Reading a nanobody interface on a Riesia ferredoxin-type protein

The starting design is a nanobody that uses all three CDR loops and part of its framework to sit against a largely helical patch of a 4Fe-4S ferredoxin-type domain-containing protein from Riesia. All structures and binding effects here come from computation, not measurement.

Target sequence: MNVIDVHKGGNMSYQIGKRCVKCGICELTCPKEAISIRNRNYYIERSICDGCDKYEKPICKKVCPIKKAIVEKTET

Starting nanobody: QVQLVESGGGLVRTGGSLRLSCAASGSIRSENAFKWYRQAPGLQREWIATILNREMIFYASSVEGRFTGSRENEETVYLYLNNLEPEDTAVYYCEVKNLGDPEPYWGQGTQVTVSS

The predicted pose of the binder on its target:
Amino acid sequence: MNVIDVHKGGNMSYQIGKRCVKCGICELTCPKEAISIRNRNYYIERSICDGCDKYEKPICKKVCPIKKAIVEKTET
Amino acid sequence: QVQLVESGGGLVRTGGSLRLSCAASGSIRSENAFKWYRQAPGLQREWIATILNREMIFYASSVEGRFTGSRENEETVYLYLNNLEPEDTAVYYCEVKNLGDPEPYWGQGTQVTVSS
Repeated sequence: MNVIDVHKGGNMSYQIGKRCVKCGICELTCPKEAISIRNRNYYIERSICDGCDKYEKPICKKVCPIKKAIVEKTET
Repeated sequence: QVQLVESGGGLVRTGGSLRLSCAASGSIRSENAFKWYRQAPGLQREWIATILNREMIFYASSVEGRFTGSRENEETVYLYLNNLEPEDTAVYYCEVKNLGDPEPYWGQGTQVTVSS
């Protein structure tokens, strides 16, 4: 099945990518406590994360010092 | 293990100010953050601020400009509540999160009531 570039409206989902330097600031600041480390990698737990819809910008992206370490997840 | 006690809540008139305190006892690891939340009756808990250190403090847009966080030392943080309005009425909770721990530590909360 082909992936459509335009996803449905609603909450954006985010993921922590390979540029992450594992500083941990995003874990410390997440309002929902949705970020944890497993097998030496940081993950945003989708079932806990609310997308930060009530904030002007996802808090994890706001606080992360590395550009493009936390990116929108495009569903396939 | 860490125990937290919030204090400084109370009844204040619209436009008033309060200083909330959060004091931790026990061992806090070197990489940590204190956070402030609030919860009004019937609403979901709302994040207000994260205090990483004396210089790195983040605020929710709903309180930015009115509330100020500060970190006194490793075990104590404050939240200065200025220009209070009735919608700020809530129980205010302090939380400390050690980096890498699965669960944060929470205080019991302190009530803030703003009368019109």

Numbering runs sequentially along each chain, not by an antibody scheme. In CDR1, binder Lys35 hydrogen-bonds to the backbone of target Leu28 and Cys30 and forms a salt bridge with target Glu33. In CDR3, binder Lys97 pairs with target Glu27, while binder Glu95 lies close to the like charge of target Glu33. Binder Ala33, Leu52, Met56 and Leu99 cover the nonpolar patch at target Ile25 and Leu28. From the framework, binder Tyr37 and Trp47 meet target Pro31, and the tryptophan also reaches target Tyr55 and Ile59.

Each variant is made from, and compared with, the working design, meaning the best one so far.

Q: Is the interaction with the target likely to be reinforced by p.Asp101Thr?

A: No, it is likely left as is. Binder Asp101, in CDR3, only grazes target Glu27, and threonine does the same. Binder Lys35 picks up contact with target Leu28, but with no evident benefit. The working design keeps aspartate.

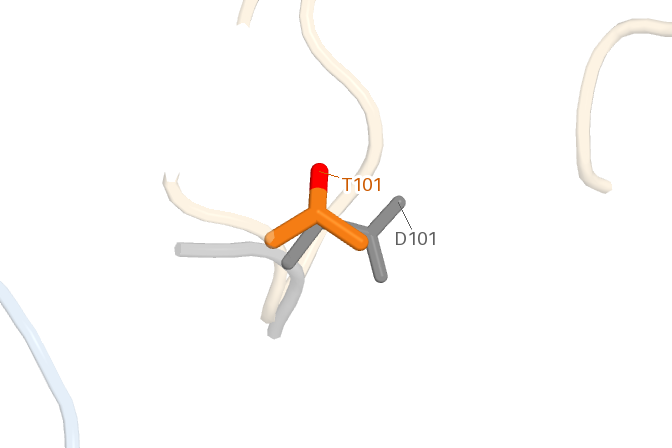
The p.Asp101Thr swap, with the old side chain gray and the new one orange; target residues, blue in close-ups, are too distant to appear here. Throughout, dashed lines are the polar contacts of just the one model drawn; some don't hold up in repeat predictions, and the text doesn't count them.

Q: Does p.Lys97Ala make this nanobody a better binder?

A: No, it is predicted to be a worse one. Binder Lys97 lies against target Glu27 and Leu28 and forms a salt bridge with the glutamate. Alanine has neither the reach nor the charge, which plausibly explains the loss, although the variant cannot be placed reliably on the target. Lysine stays.

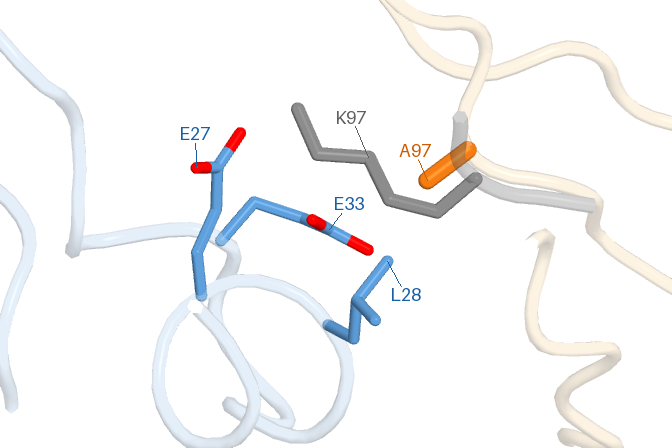
The p.Lys97Ala swap, overlaid on the earlier pose, with target Glu27, Leu28 and Glu33.

Q: Is binding increased, decreased or unchanged by p.Gly100Tyr?

A: Increased, in the prediction. Binder Gly100, in CDR3, offers only a backbone hydrogen bond to target Glu27. Tyrosine keeps that bond and also rests against target Ile37. Covering this nonpolar side chain is the likely source of the gain. The swap joins the working design.

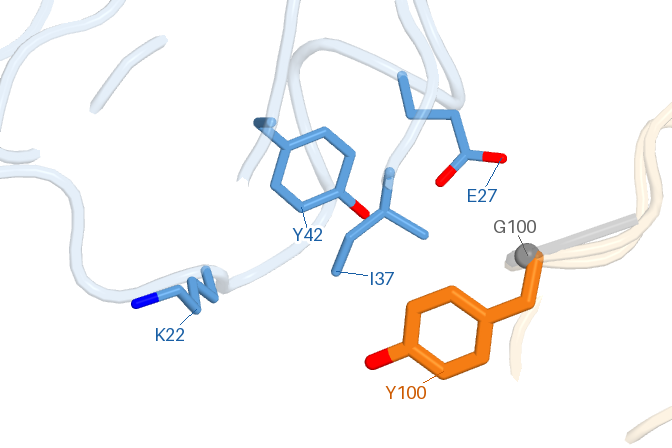
The p.Gly100Tyr swap with target Lys22, Glu27, Ile37 and Tyr42.

Q: Should p.Leu52Ile go into the affinity-maturation round?

A: Yes; it seems to boost predicted binding. In the working design, binder Leu52 of CDR2 contacts only target Ile25. Isoleucine reaches both Ile25 and Leu28, and binder Lys35 also settles against that target leucine. Moving the branch closer to the backbone appears to suit this patch without adding bulk. The swap is carried forward.

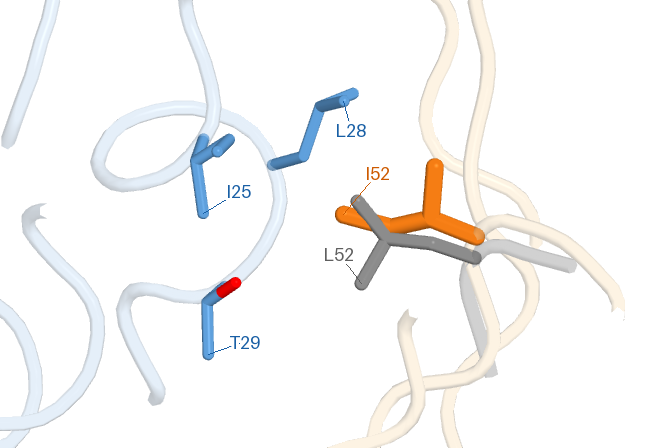
The p.Leu52Ile swap with target Ile25, Leu28 and Thr29.

Q: How would binding shift if the nanobody took on p.Asn32Ile, p.Leu99Val and p.Pro104Arg?

A: It is expected to weaken greatly. Beforehand, binder Asn32 in CDR1 brushes target Leu28. In CDR3, binder Leu99 covers target Gly24, Glu27 and Leu28, and binder Pro104 leans on target Glu33. The variant has no dependable placement, so its contacts are unknown and no single swap can be blamed. None is kept.

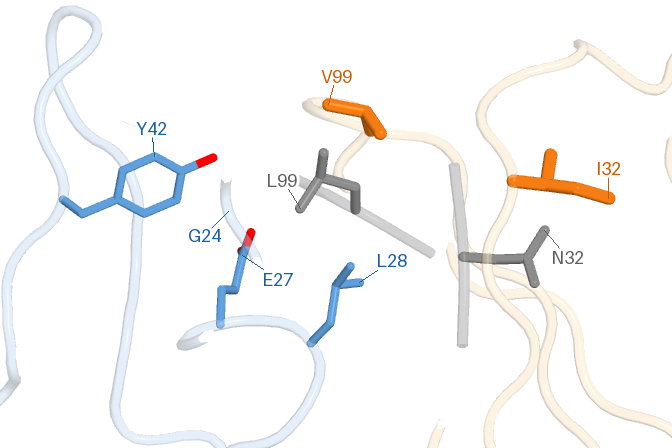
The p.Leu99Val and p.Asn32Ile swaps with target Gly24, Glu27, Leu28 and Tyr42.

Q: For the p.Tyr59His variant, in which direction does binding move, if at all?

A: Downward: predicted binding deteriorates sharply. Binder Tyr59, in CDR2, hydrogen-bonds through its backbone to target Lys62, and histidine preserves this. Binder Lys35 loses its packing against target Leu28, but the contacts do not really explain so large a drop. Tyrosine stays.

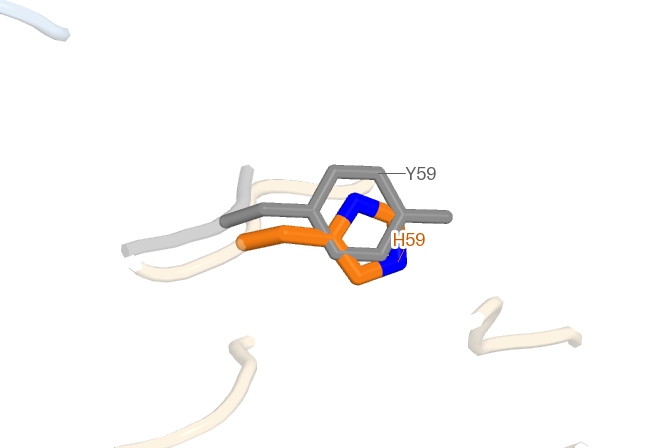
The p.Tyr59His swap, with no target residue near enough to draw.

Q: Is p.Asp101Glu likely to reinforce the interaction?

A: No, it is expected to stay about the same. Glutamate extends the acidic side chain at this CDR3 position by one carbon, yet still only skims target Glu27. The extra length finds no new partner, and the working design is unchanged.

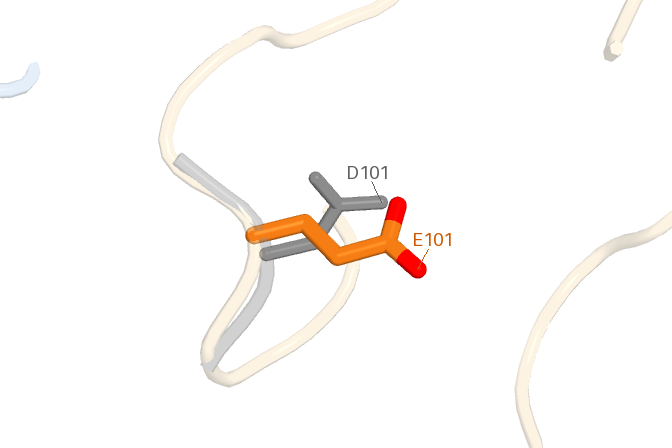
The p.Asp101Glu swap, with no target residue in drawing range.

Q: Do p.Tyr59Phe, p.Glu95Tyr and p.Leu99Val together make a better binder?

A: No, a far worse one by prediction. Binder Tyr95 replaces the like-charge pairing with target Glu33 by a hydrogen bond, which looks favorable. However, binder Val99 has no stable hold on the target, and binder Phe59 loses the backbone bond to target Lys62.

Elsewhere, binder Thr50 and Phe58 gain contacts, while binder Lys35, Tyr37 and Lys97 lose packing against target Thr29, Pro31 and Glu27, respectively. Valine may be too short for position 99, as both variants containing it fare badly, but neither isolates it. All three swaps are dropped.

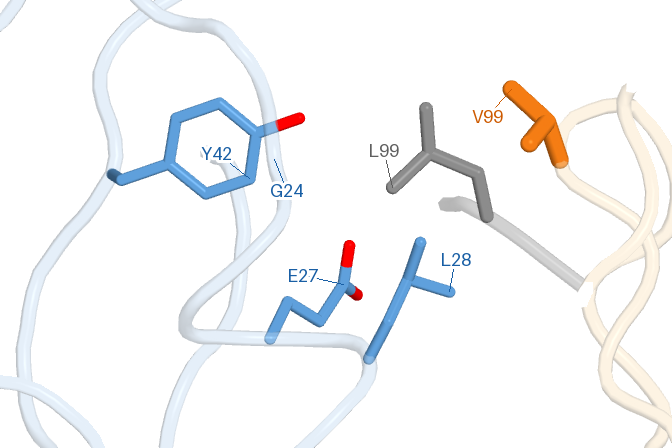
The p.Leu99Val swap with target Gly24, Glu27, Leu28 and Tyr42.

Q: Does p.Lys35Met leave binding increased, decreased or unchanged?

A: Decreased, by a large computed margin. Binder Lys35 bonds to the backbone of target Leu28 and Cys30, lies along target Leu28 and Thr29, and pairs with target Glu33. Methionine is similarly long and flexible, but its side chain has no charge and donates no hydrogen bonds. The variant finds no convincing position, suggesting that lysine's amino group anchors the interface. Lysine stays.

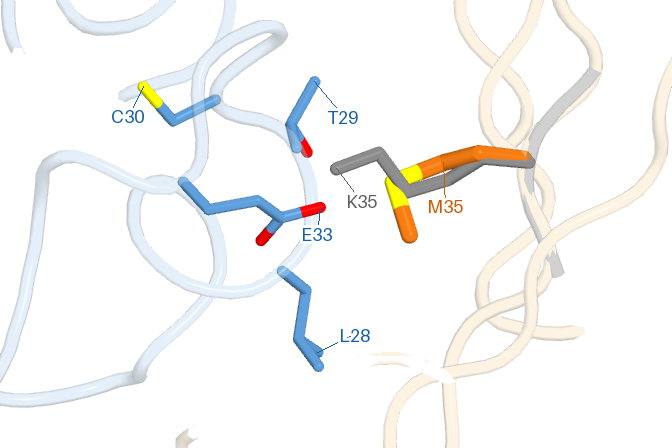
The p.Lys35Met swap, overlaid on the earlier pose, with target Leu28, Thr29, Cys30 and Glu33.

Q: Should p.Tyr59Phe, on its own, go into affinity maturation?

A: It is optional; predicted binding seems unaffected. The backbone bond to target Lys62 survives, although binder Ile52 loses contact with target Ile25. The hydroxyl therefore seems dispensable. Since histidine does poorly here, a six-membered aromatic ring may help support the nanobody's local structure. This swap alone also cannot account for the drop seen when it accompanies p.Glu95Tyr and p.Leu99Val. The working design retains tyrosine.

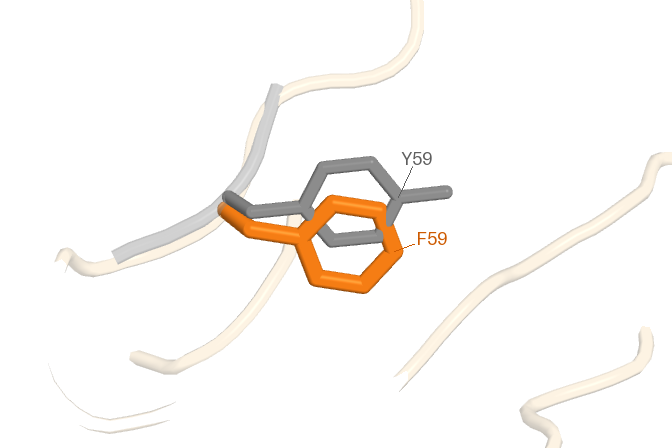
The p.Tyr59Phe swap, with no target residue close enough to show.

Q: How would binding shift with p.Ala33Pro, p.Glu95Asp and p.Pro104Phe?

A: It is predicted to weaken severely. In the working design, binder Ala33 touches target Leu28, while binder Glu95 and Pro104 sit by target Glu33. No trustworthy arrangement emerges for the variant. Adding a proline to CDR1 and removing one from CDR3 could reshape both loops, but the three effects cannot be separated. The swaps are set aside.

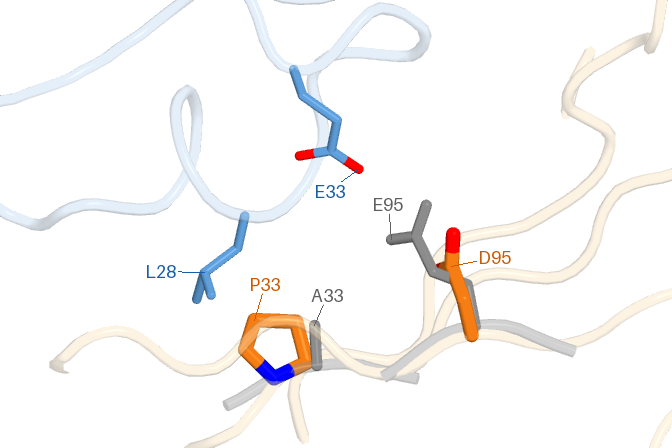
The p.Ala33Pro and p.Glu95Asp swaps, overlaid on the earlier pose, with target Leu28 and Glu33.

Q: Which way, if any, does binding change in the p.Lys97Val variant?

A: Downward: modelled binding deteriorates greatly. Valine offers some nonpolar bulk but cannot reproduce the salt bridge from binder Lys97 to target Glu27, and the variant's placement is uncertain. Together with the alanine result, this suggests that the position needs length, positive charge or both. Lysine again stays.

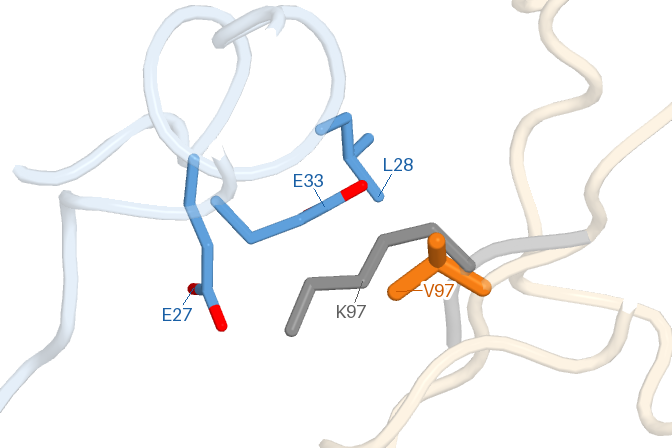
The p.Lys97Val swap, overlaid on the earlier pose, with target Glu27, Leu28 and Glu33.

Q: Is the interaction likely to be reinforced by p.Asp101Asn, p.Glu103Pro and p.Pro104Gly?

A: Yes, reinforcement is predicted. Where binder Asp101 hardly meets the target, Asn101 makes a backbone hydrogen bond to target Glu27, rests on target Ser36 and bonds to the backbone of target Ile37. Binder position 103 has no lasting contact before or after, and Gly104 largely gives up proline's contact with target Glu33. Binder Lys97 shifts its packing from target Glu27 to Glu33 while keeping its salt bridge.

The new bonds, an altered CDR3 shape and the removal of two negative charges near an acidic surface may all contribute. The credit belongs to the set, and all three swaps enter the working design.

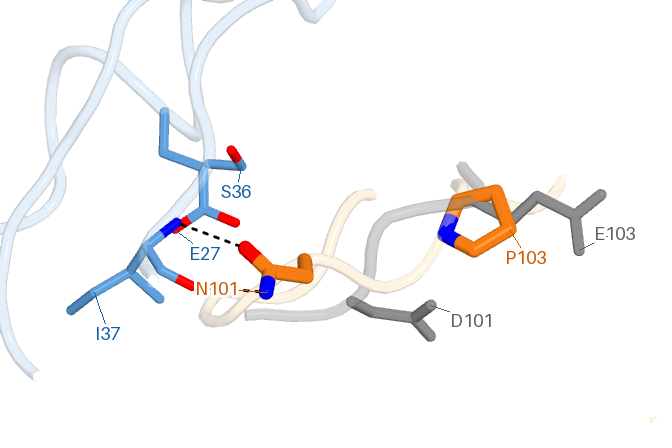
The p.Asp101Asn and p.Glu103Pro swaps with target Glu27, Ser36 and Ile37.

Q: Do p.Phe58Ser, p.Asn98Val and p.Asn101Ala make the nanobody a better binder?

A: No, a much worse one is expected. Binder Phe58, in CDR2, now lies against target Ile25 and Val63, whereas serine scarcely reaches target Thr29 and Val63. Binder Ala101 loses asparagine's hydrogen bonds, and binder position 98 stays marginal. New contacts from binder Glu46 to target Lys54 and binder Pro103 to target Glu33 do not compensate. The losses at 58 and 101 are both plausible causes, and nothing is carried forward.

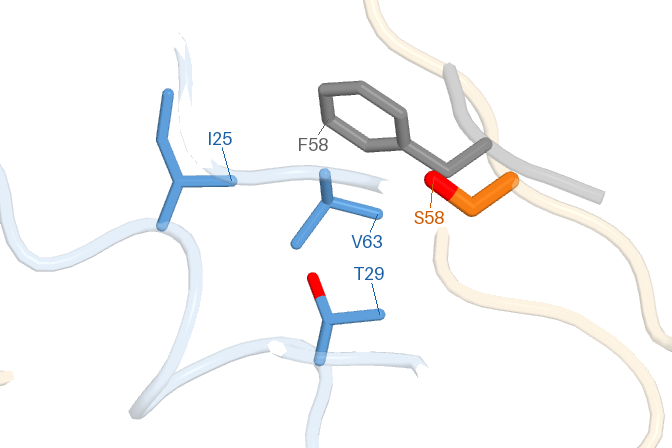
The p.Phe58Ser swap with target Ile25, Thr29 and Val63.

Q: Is binding increased, decreased or unchanged by p.Ala33Phe, p.Phe58Tyr and p.Tyr100Asp?

A: Strongly decreased, as computed. All three original residues touch nonpolar target side chains: binder Ala33 meets Leu28, binder Phe58 meets Ile25 and Val63, and binder Tyr100 meets Ile37. Crowding at 33, a buried hydroxyl at 58 or an acid near target Glu27 could each hurt, but without a reliable structure these remain guesses. The working design stands.

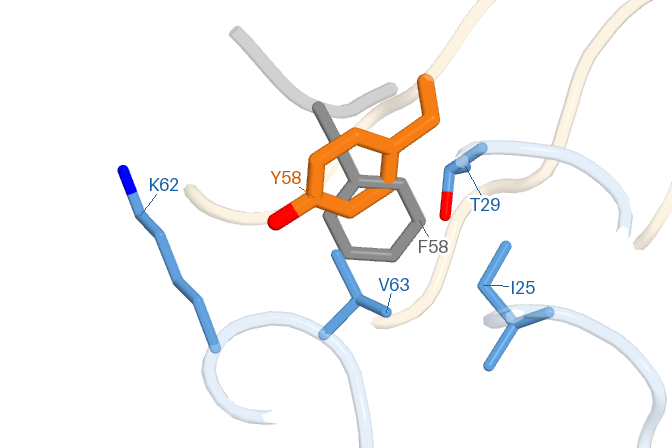
The p.Phe58Tyr swap with target Ile25, Thr29, Lys62 and Val63.

Q: Does p.Tyr100Leu belong in the affinity-maturation round?

A: No; it seems to undermine predicted binding badly. Leucine only brushes target Ile37, and the backbone bond to target Glu27 disappears. Binder Lys35, Lys97 and Leu99 each lose some packing, although binder Glu46 and Thr50 gain contacts. Nonpolar character alone appears insufficient; tyrosine's long, flat side chain may help seat CDR3. Tyrosine is retained.

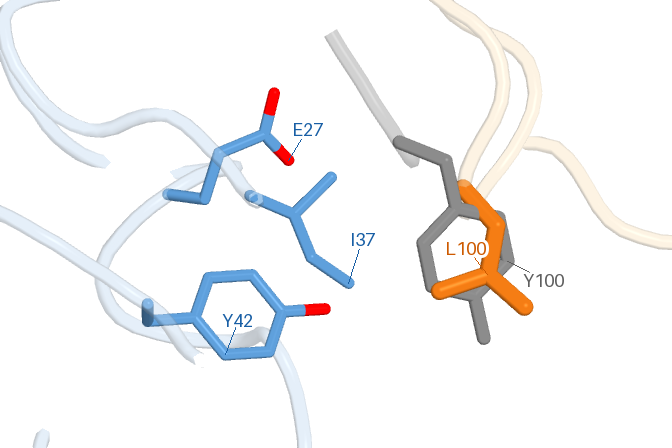
The p.Tyr100Leu swap with target Glu27, Ile37 and Tyr42.

Q: How would binding shift if the nanobody took on p.Leu99Lys?

A: It is not expected to shift. Binder Leu99 covers target Gly24, Glu27 and Leu28. Lysine keeps the Gly24 and Leu28 contacts and trades the other for a hydrogen bond to the backbone of target Cys23. Its long carbon chain seems to stand in for leucine. With no clear gain, leucine stays.

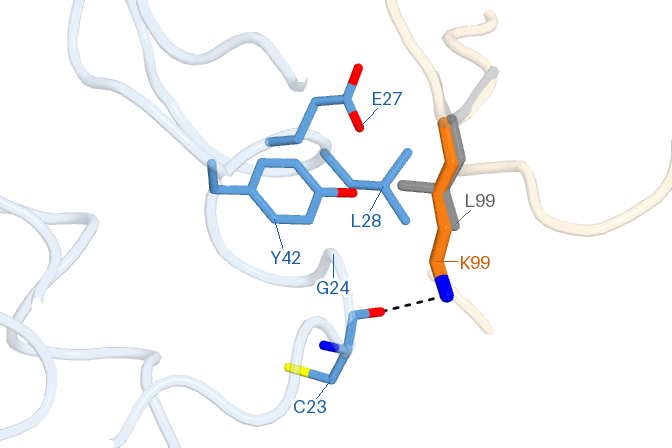
The p.Leu99Lys swap with target Cys23, Gly24, Glu27, Leu28 and Tyr42.

The best design overall carries p.Leu52Ile, p.Gly100Tyr, p.Asp101Asn, p.Glu103Pro and p.Pro104Gly. It is predicted to bind far better than the starting design, with moderate confidence in its modelled interface.

Final nanobody: QVQLVESGGGLVRTGGSLRLSCAASGSIRSENAFKWYRQAPGLQREWIATIINREMIFYASSVEGRFTGSRENEETVYLYLNNLEPEDTAVYYCEVKNLYNPPGYWGQGTQVTVSS

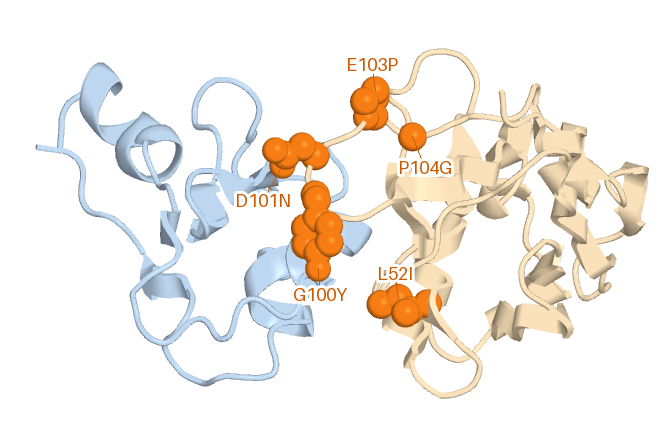
The whole final complex, with the target pale blue, the binder pale orange and the side chains that differ from the start as orange spheres.

Against this target, the predictions favor lysines at binder positions 35 and 97, paired with target Glu33 and Glu27. Around them, they favor nonpolar cover for target Ile25, Leu28 and Val63: isoleucine at binder position 52, leucine or lysine at 99, and probably phenylalanine at 58 and a small residue at 33, though those last two change only in combinations. Binder Tyr37 and Trp47 cover target Pro31 in both the starting and final designs, but no swap tests them.

In CDR3, the predictions favor extending the interface toward target Ser36 and Ile37, with tyrosine at binder position 100 and with Asn101, Pro103 and Gly104 taken together. They argue against nonpolar replacements for either key lysine, leucine at 100 and, less certainly, valine at 99. At binder position 59, they favor keeping tyrosine or phenylalanine and avoiding histidine, even though the bond to the target comes from the backbone.